The target is the ribonuclease VapC from Bacteroidota, possibly a single domain of it: MSDERVLVDTNVLIHQINGDAAIEKLLQGKKVHISFITEVELLSFPGYTVEERAAVKAWLKEFVISDVNAGIKTIAIDLRSRYHLKLADAFVAATAAHWHIPLITQDKHFRKLKGEVELREV

The starting binder is a nanobody, numbered sequentially rather than by an antibody scheme: EVQLVESGGGLVQAGGSLRLSCAASGFDVSYHYITWYRQAPGKEREWVAAITFSGSLDYADSVKGRFTISRDNSKNTVYLQMNSLKPEDTAVYYCNVLGADDYRVPFGYWGQGTQVTVSS

A model of the two together, with the target as the first chain:
């Protein structure tokens, strides 16, 4: 089993859950991390029944979920200030930078961060 | 159209075995997170076992060592082999697959369930 760690954004997880074979091949054998931002986004739909939220929550246990800490906040402040990032994007990028792991994303908004975070565009 | 059909339930004596099937259509079981749940009368639906995206098998503590989840990609079917059954395993068993619609909100597709009754 690979020890490589990667961080994915919410859209990448949406493709995985929908059975995207290319995304599954990309993530196979890796330790997949997500930001607490992604956890909040996926669990916060107000229309969930108890069973639906529980099923999504069980799925998210497959991932290493990174909560905010002081280091992540410091990096998020810096990136948001310098690159004019939306708050959610700043925390996602800061999480990847803090743990020194690649960010896998389809979001072109992260391209301006190539000097700050290792990006793997998909 | 995504569809899940559970089968293989029935009445069995304590200590016995059953194999449940979850036949899937409208998606490929090899690329999805698929889970067995169960619901006893008057209780909330309880997670039982899953095949994770990595292909790892995960189980609730209450069934570890007794239940085995597996899949047959050629039949697009997931199984739950249940051994050493106890009366507390009595429940309707459901399979579940997650997906997301055009609104990018995860949601579950559920089968109609299959009844397992374990007599003492």
């Amino acid at each position: 089993m690979s020890d490589e760690r990667v961080l994915v954004d919410t859209n990448v997880l949406i493709h995985q859950i929908n059975g995207d074979a290319a995304i599954e091949k990309l993530l196979q054998g890796k330790k997949v991390h997500i930001s607490f931002i992604t956890e909040v986004e996926l669990l916060s739909f107000p229309g969930y029944t108890v069973e639906e939220r529980a099923a999504v929550k069980a799925w998210l246990k497959e991932f290493v979920i990174s909560d905010v800490n002081a280091g992540i906040k410091t990096i998020a402040i810096d990136l948001r200030s310098r690159y004019h990032l939306k708050l959610a994007d700043a925390f996602v990028a800061a999480t990847a930078a803090h743990w020194h792991i690649p960010l896998i994303t389809q979001d072109k908004h992260f391209r301006k961060l190539k000097g700050e975070v290792e990006l793997r565009e998909v | 159209e995504v569809q899940l059909v559970e089968s293989g339930g029935g009445l069995v004596q304590a200590g016995g075995s059953l194999r449940l099937s979850c036949a899937a259509s409208g998606f490929d079981v090899s690329y999805h997170y698929i889970t067995w749940y169960r619901q006893a009368p008057g209780k909330e639906r309880e997670w039982v076992a899953a095949i994770t995206f990595s292909g790892s098998l995960d189980y609730a503590d209450s069934v570890k060592g007794r239940f085995t989840i597996s899949r047959d990609n050629s039949k697009n079917t997931v199984y739950l082999q249940m051994n050493s059954l106890k009366p507390e395993d009595t429940a309707v068993y459901y399979c579940n697959v997650l997906g997301a619609d055009d609104y990018r909100v995860p949601f579950g597709y559920w089968g109609q369930g299959t009844q397992v009754t374990v007599s003492s």

The site is mostly helical. Target residues I14, I17, L42, A55, V56 and W59 offer a hydrophobic surface, joined by loop residues F45 and Y48, while N18, E24, E52 and E62 supply polar and acidic groups. All structures and binding effects here come from computation, not experiment. Each round mutates the template, meaning the best design so far.

Round 1. What does Y31K do in the binder's CDR1?

Result: It is predicted to be severely damaging. Y31 lies against target G19 and A21, whereas the mutant cannot be placed reliably. A flexible lysine may be a poor substitute for a flat side chain over these small residues.

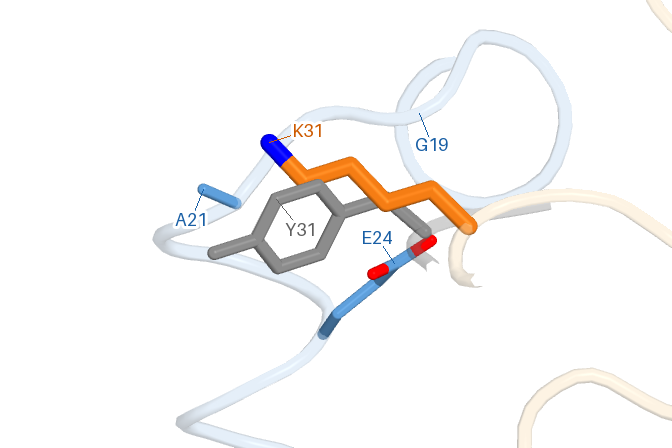
Y31K near target G19, A21 and E24, with the old side chain gray, the new one orange and target residues blue. These views use one predicted model apiece and draw its polar contacts as dashes; the description keeps to bonds found in a majority of the models.

Round 2. How do Y31F and Y33F, both in CDR1, fare together?

Result: The pair is far inferior by the score. In the template, Y31 covers target G19 and A21, and Y33 meets target W59. Each ring loses only a hydroxyl, yet no dependable complex emerges, and the old contacts do not explain why.

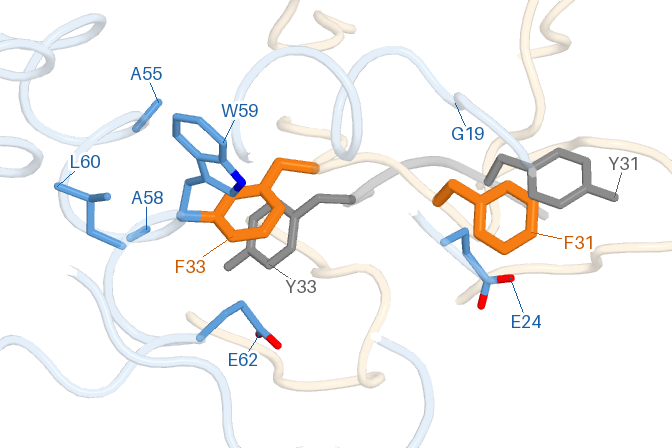
Y31F and Y33F with target G19, E24, W59 and E62.

Round 3. What follows from Y31M in CDR1 with F53V in CDR2?

Result: They are predicted to diminish binding sharply. Y31 normally meets target G19 and A21, while F53 spans target Q16, I17, E24, W59 and E62. With both rings replaced, the binder's position is uncertain, and neither mutation can be blamed individually.

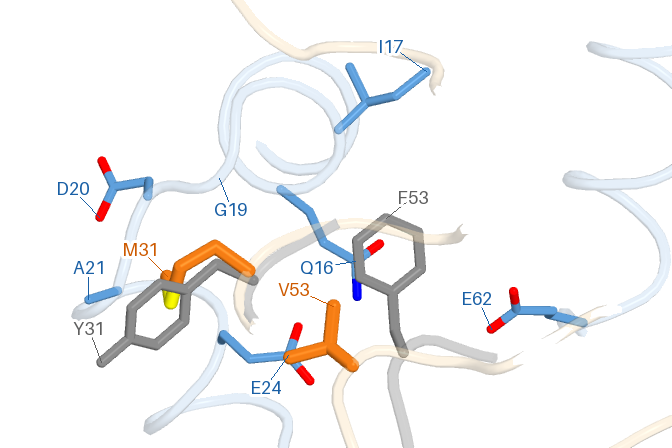
Y31M and F53V laid onto the template's pose, near target Q16, I17, G19 and E24.

Round 4. What if CDR3 takes two tyrosines, L98Y and V105Y?

Result: This is predicted to be damaging, so the starting design remains the template. L98 rests on target A55 and W59, and V105 on target F45 and Y48. Larger rings might crowd either patch, but there is no trustworthy model of the mutant complex to check.

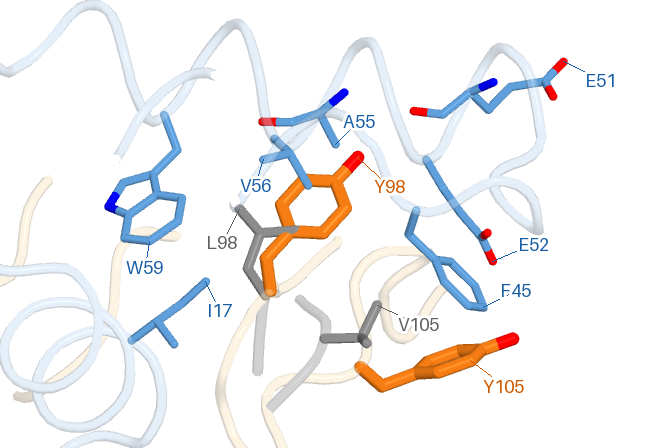
L98Y and V105Y overlaid on the template's pose, with target F45, A55 and W59.

Round 5. How does the design respond to H32R in CDR1 and G108A in CDR3?

Result: The pair is predicted to boost binding, and both mutations enter the template. R32 keeps the histidine's hydrogen bond to the backbone of target I17 and its contact with N18, but loses G19. A108 grazes target A55 as well as E52. Binder D58 also comes near the like-charged target E62. These modest changes do not clearly account for the gain.

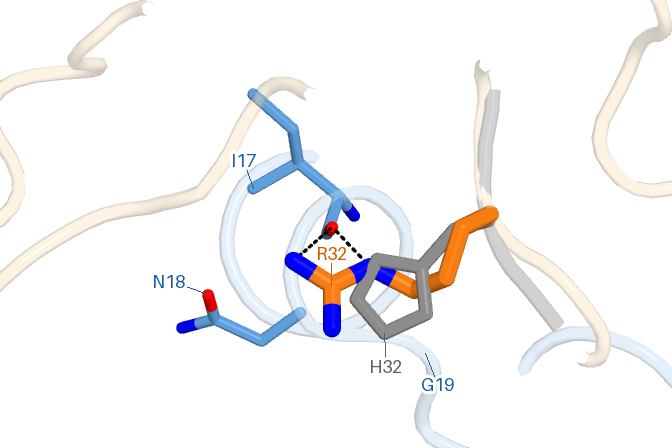
H32R beside target I17, N18 and G19.

Round 6. What comes of the neighbouring CDR1 mutations Y31E and R32N?

Result: By the score, this variant is far inferior. E31 still meets target G19 and A21 but loses E24, which Y31 reaches in this template. N32 keeps the backbone bond to target I17 but gives up N18, and the binder shifts. Repulsion between E31 and target E24 may contribute.

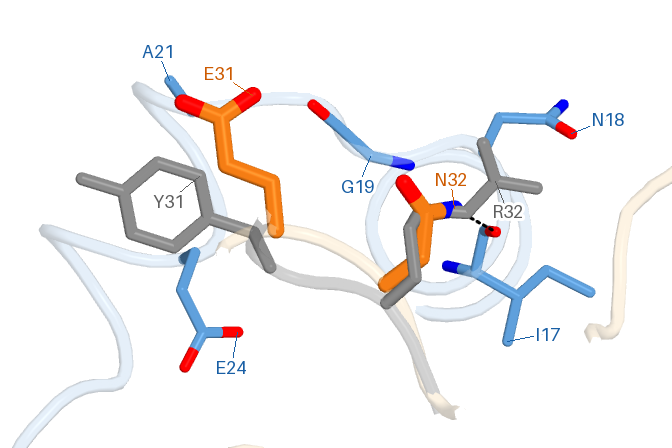
Y31E and R32N with target I17, N18, G19, A21 and E24.

Round 7. What happens with F53K in CDR2 and L98D in CDR3?

Result: The combination is predicted to be highly damaging. Both original residues touch target I17 and W59, and the mutant finds no convincing placement. Burying a charge against such hydrophobic groups costs favorable interactions with water, a plausible problem for either mutation.

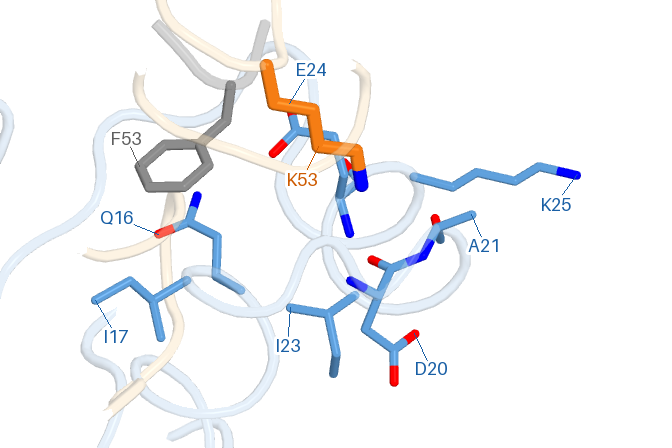
F53K laid onto the template's pose, near target Q16, I17 and E24.

Round 8. What does F53G do by itself in CDR2?

Result: It is predicted to be advantageous and joins the template. The ring's contacts with target Q16, I17 and W59 disappear, and G53 only brushes target E24. Binder Y33 and R45 also lose contact with target E62 and E51, respectively. Lost contacts do not explain a gain, though glycine may let the loop settle with less strain.

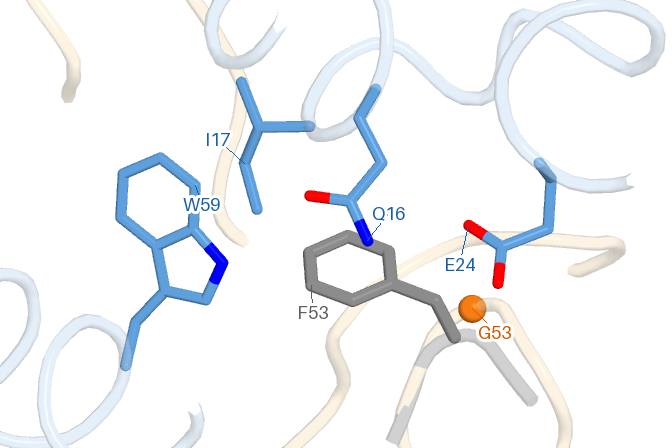
F53G with target Q16, I17, E24 and W59.

Round 9. How do two methionines fare, Y33M in CDR1 and L98M in CDR3?

Result: The variant is inferior by the score. Position 33 keeps target W59 but trades I17 for A58. Position 98 keeps target I17 and A55 but trades W59 for V56. Neither side chain now spans both I17 and W59, which may loosen the hydrophobic fit.

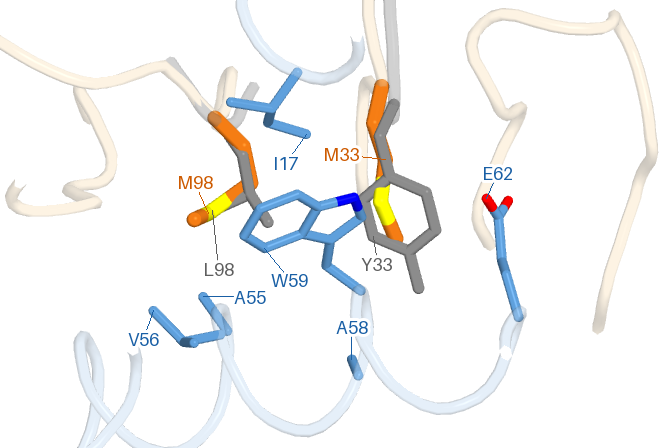
Y33M and L98M among target I17, A55, V56, A58 and W59.

Round 10. What is the effect of P106F in CDR3?

Result: It is predicted to be tolerated, without a gain, so P106 stays. Phenylalanine preserves the contacts with target I14, L42 and V56 and the hydrogen bond from its own backbone to target Y48. It adds packing against target I17, Y48 and W59, while binder V105 loses Y48. A wider footprint need not mean stronger predicted binding.

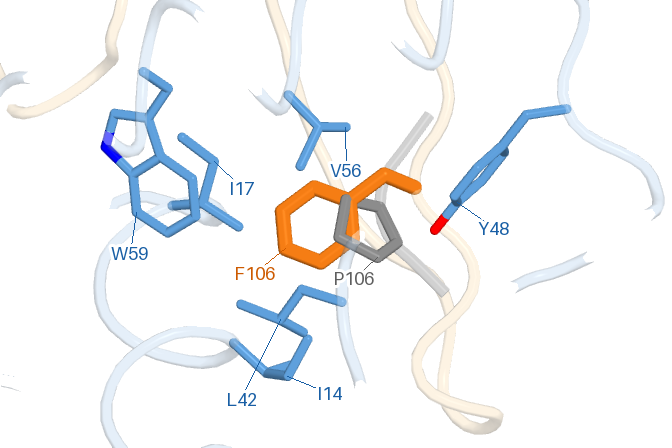
P106F among target I14, I17, L42, Y48, V56 and W59.

Round 11. What about Y31R in CDR1 with T52V in CDR2?

Result: Predicted binding is essentially unchanged, and the template stands. R31 retains target G19, A21 and E24 and adds a hydrogen bond to the G19 backbone. V52 touches target E62 as threonine does, and binder S54 gains a hydrogen bond to target E24. Arginine's flat tip may mimic a ring better than lysine can, although the background differs from round 1.

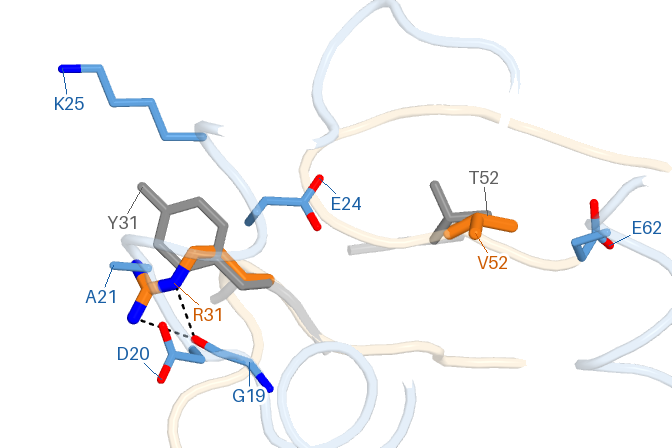
Y31R and T52V with target G19, A21, E24 and E62.

Round 12. What does R104F do in CDR3?

Result: The score puts it level with the template, and it is not kept. Arginine's hydrogen bond to target N11 gives way to simple packing, while contact with target I14 persists. That bond appears replaceable.

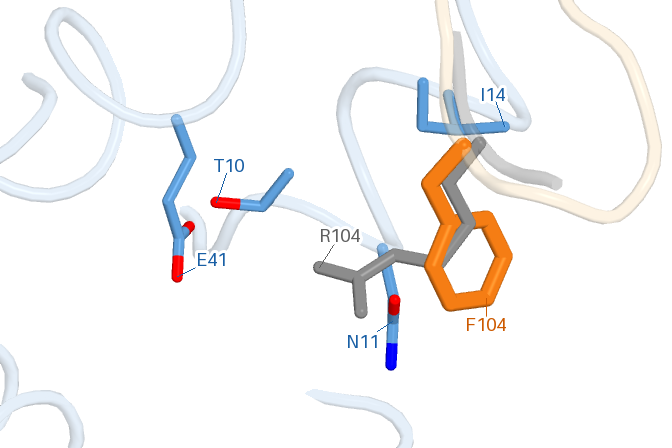
R104F near target T10, N11, I14 and E41.

Round 13. And R104L at the same position?

Result: Leucine is also predicted to be tolerated, leaving the template as it is. It touches target I14 but loses N11 altogether, suggesting that neither the charge nor the hydrogen bond at position 104 adds much.

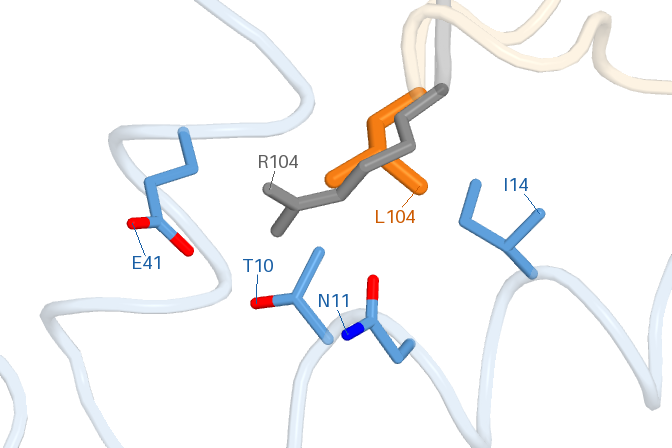
R104L near target T10, N11, I14 and E41.

Round 14. How do T52Y in CDR2 and G99L in CDR3 affect the design?

Result: The pair is predicted to be neutral and is not adopted. Y52 still meets target E62, and L99 only skims target N18. Binder R32 moves its hydrogen bond from the backbone of target I17 to that of N18, and Y33 gains one to the backbone of target W59. The added bulk seems to rearrange contacts without net benefit.

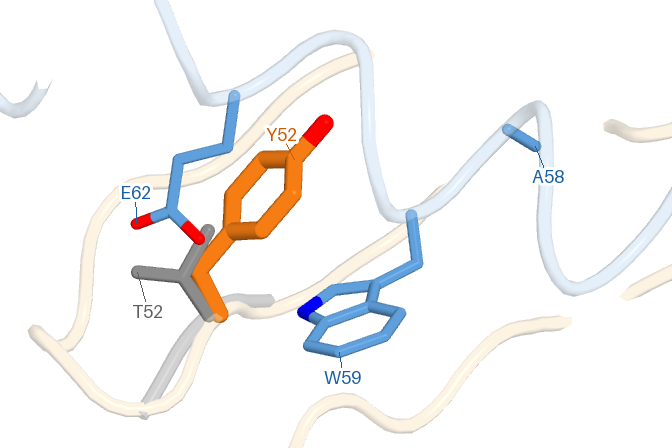
T52Y beside target A58, W59 and E62.

Round 15. What happens when CDR3 receives R104G and F107R?

Result: The variant is superior by the score and becomes the template. G104 gives up the bond to target N11 and only grazes I14 and F45. Where F107 has no consistent partner, R107 forms a salt bridge with target E52. Binder A108 now also leans on E52 and hydrogen-bonds to it through its own backbone. This anchoring plausibly drives the gain, but neither mutation is tested alone.

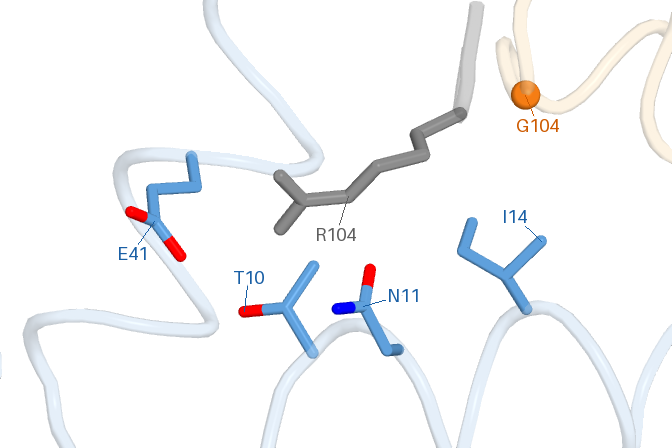
R104G near target T10, N11, I14 and E41.

Round 16. What does Y31F do on its own in CDR1?

Result: It is predicted to be tolerated, with no advantage, so Y31 stays. Phenylalanine covers the same target residues, G19, A21 and E24, so the hydroxyl looks dispensable. This casts suspicion on Y33F in round 2, though the template has since changed.

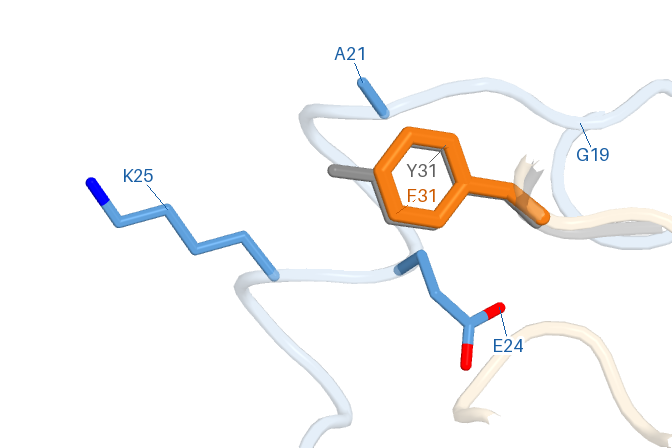
Y31F with target G19, A21, E24 and K25.

The best design overall carries H32R, F53G, R104G, F107R and G108A: EVQLVESGGGLVQAGGSLRLSCAASGFDVSYRYITWYRQAPGKEREWVAAITGSGSLDYADSVKGRFTISRDNSKNTVYLQMNSLKPEDTAVYYCNVLGADDYGVPRAYWGQGTQVTVSS

It is far superior to the start by the score, and its interface is modelled with confidence.

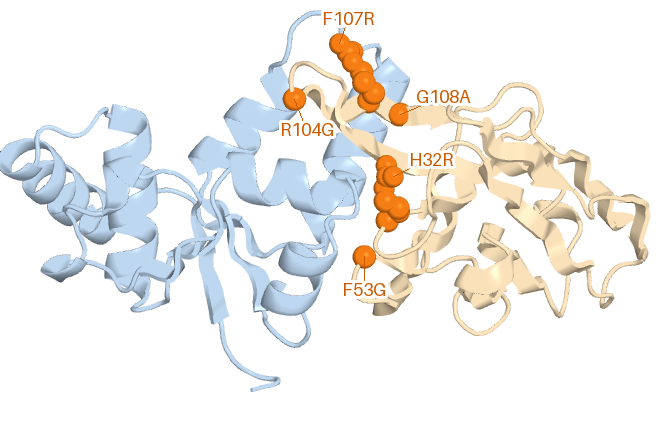
The whole final complex, with the target pale blue, the binder pale orange and the side chains that differ from the start as orange spheres.

The predictions favor a binder that covers this target's hydrophobic surface and secures it with polar contacts. Binder Y33 and L98 supply an aromatic ring and a branched aliphatic chain against target I17 and W59. The compact, nonpolar V105 and P106 together cover target I14, L42, F45 and Y48, with room for phenylalanine at 106. Position 31 suits a flat side chain over target G19 and A21. For polar contacts, the favored design bonds R32 to the backbone of target I17, the A100 backbone to target N18, and both the positively charged R107 and the A108 backbone to target E52.

Glycine suffices at binder positions 53 and 104, and extra bulk at 52 and 99 brings no predicted benefit. The predictions argue against lysine at 31. On the weaker evidence of paired mutations, they also discourage an acidic residue at 31, replacing Y33, placing charges against target I17 and W59, and putting tyrosines at 98 and 105.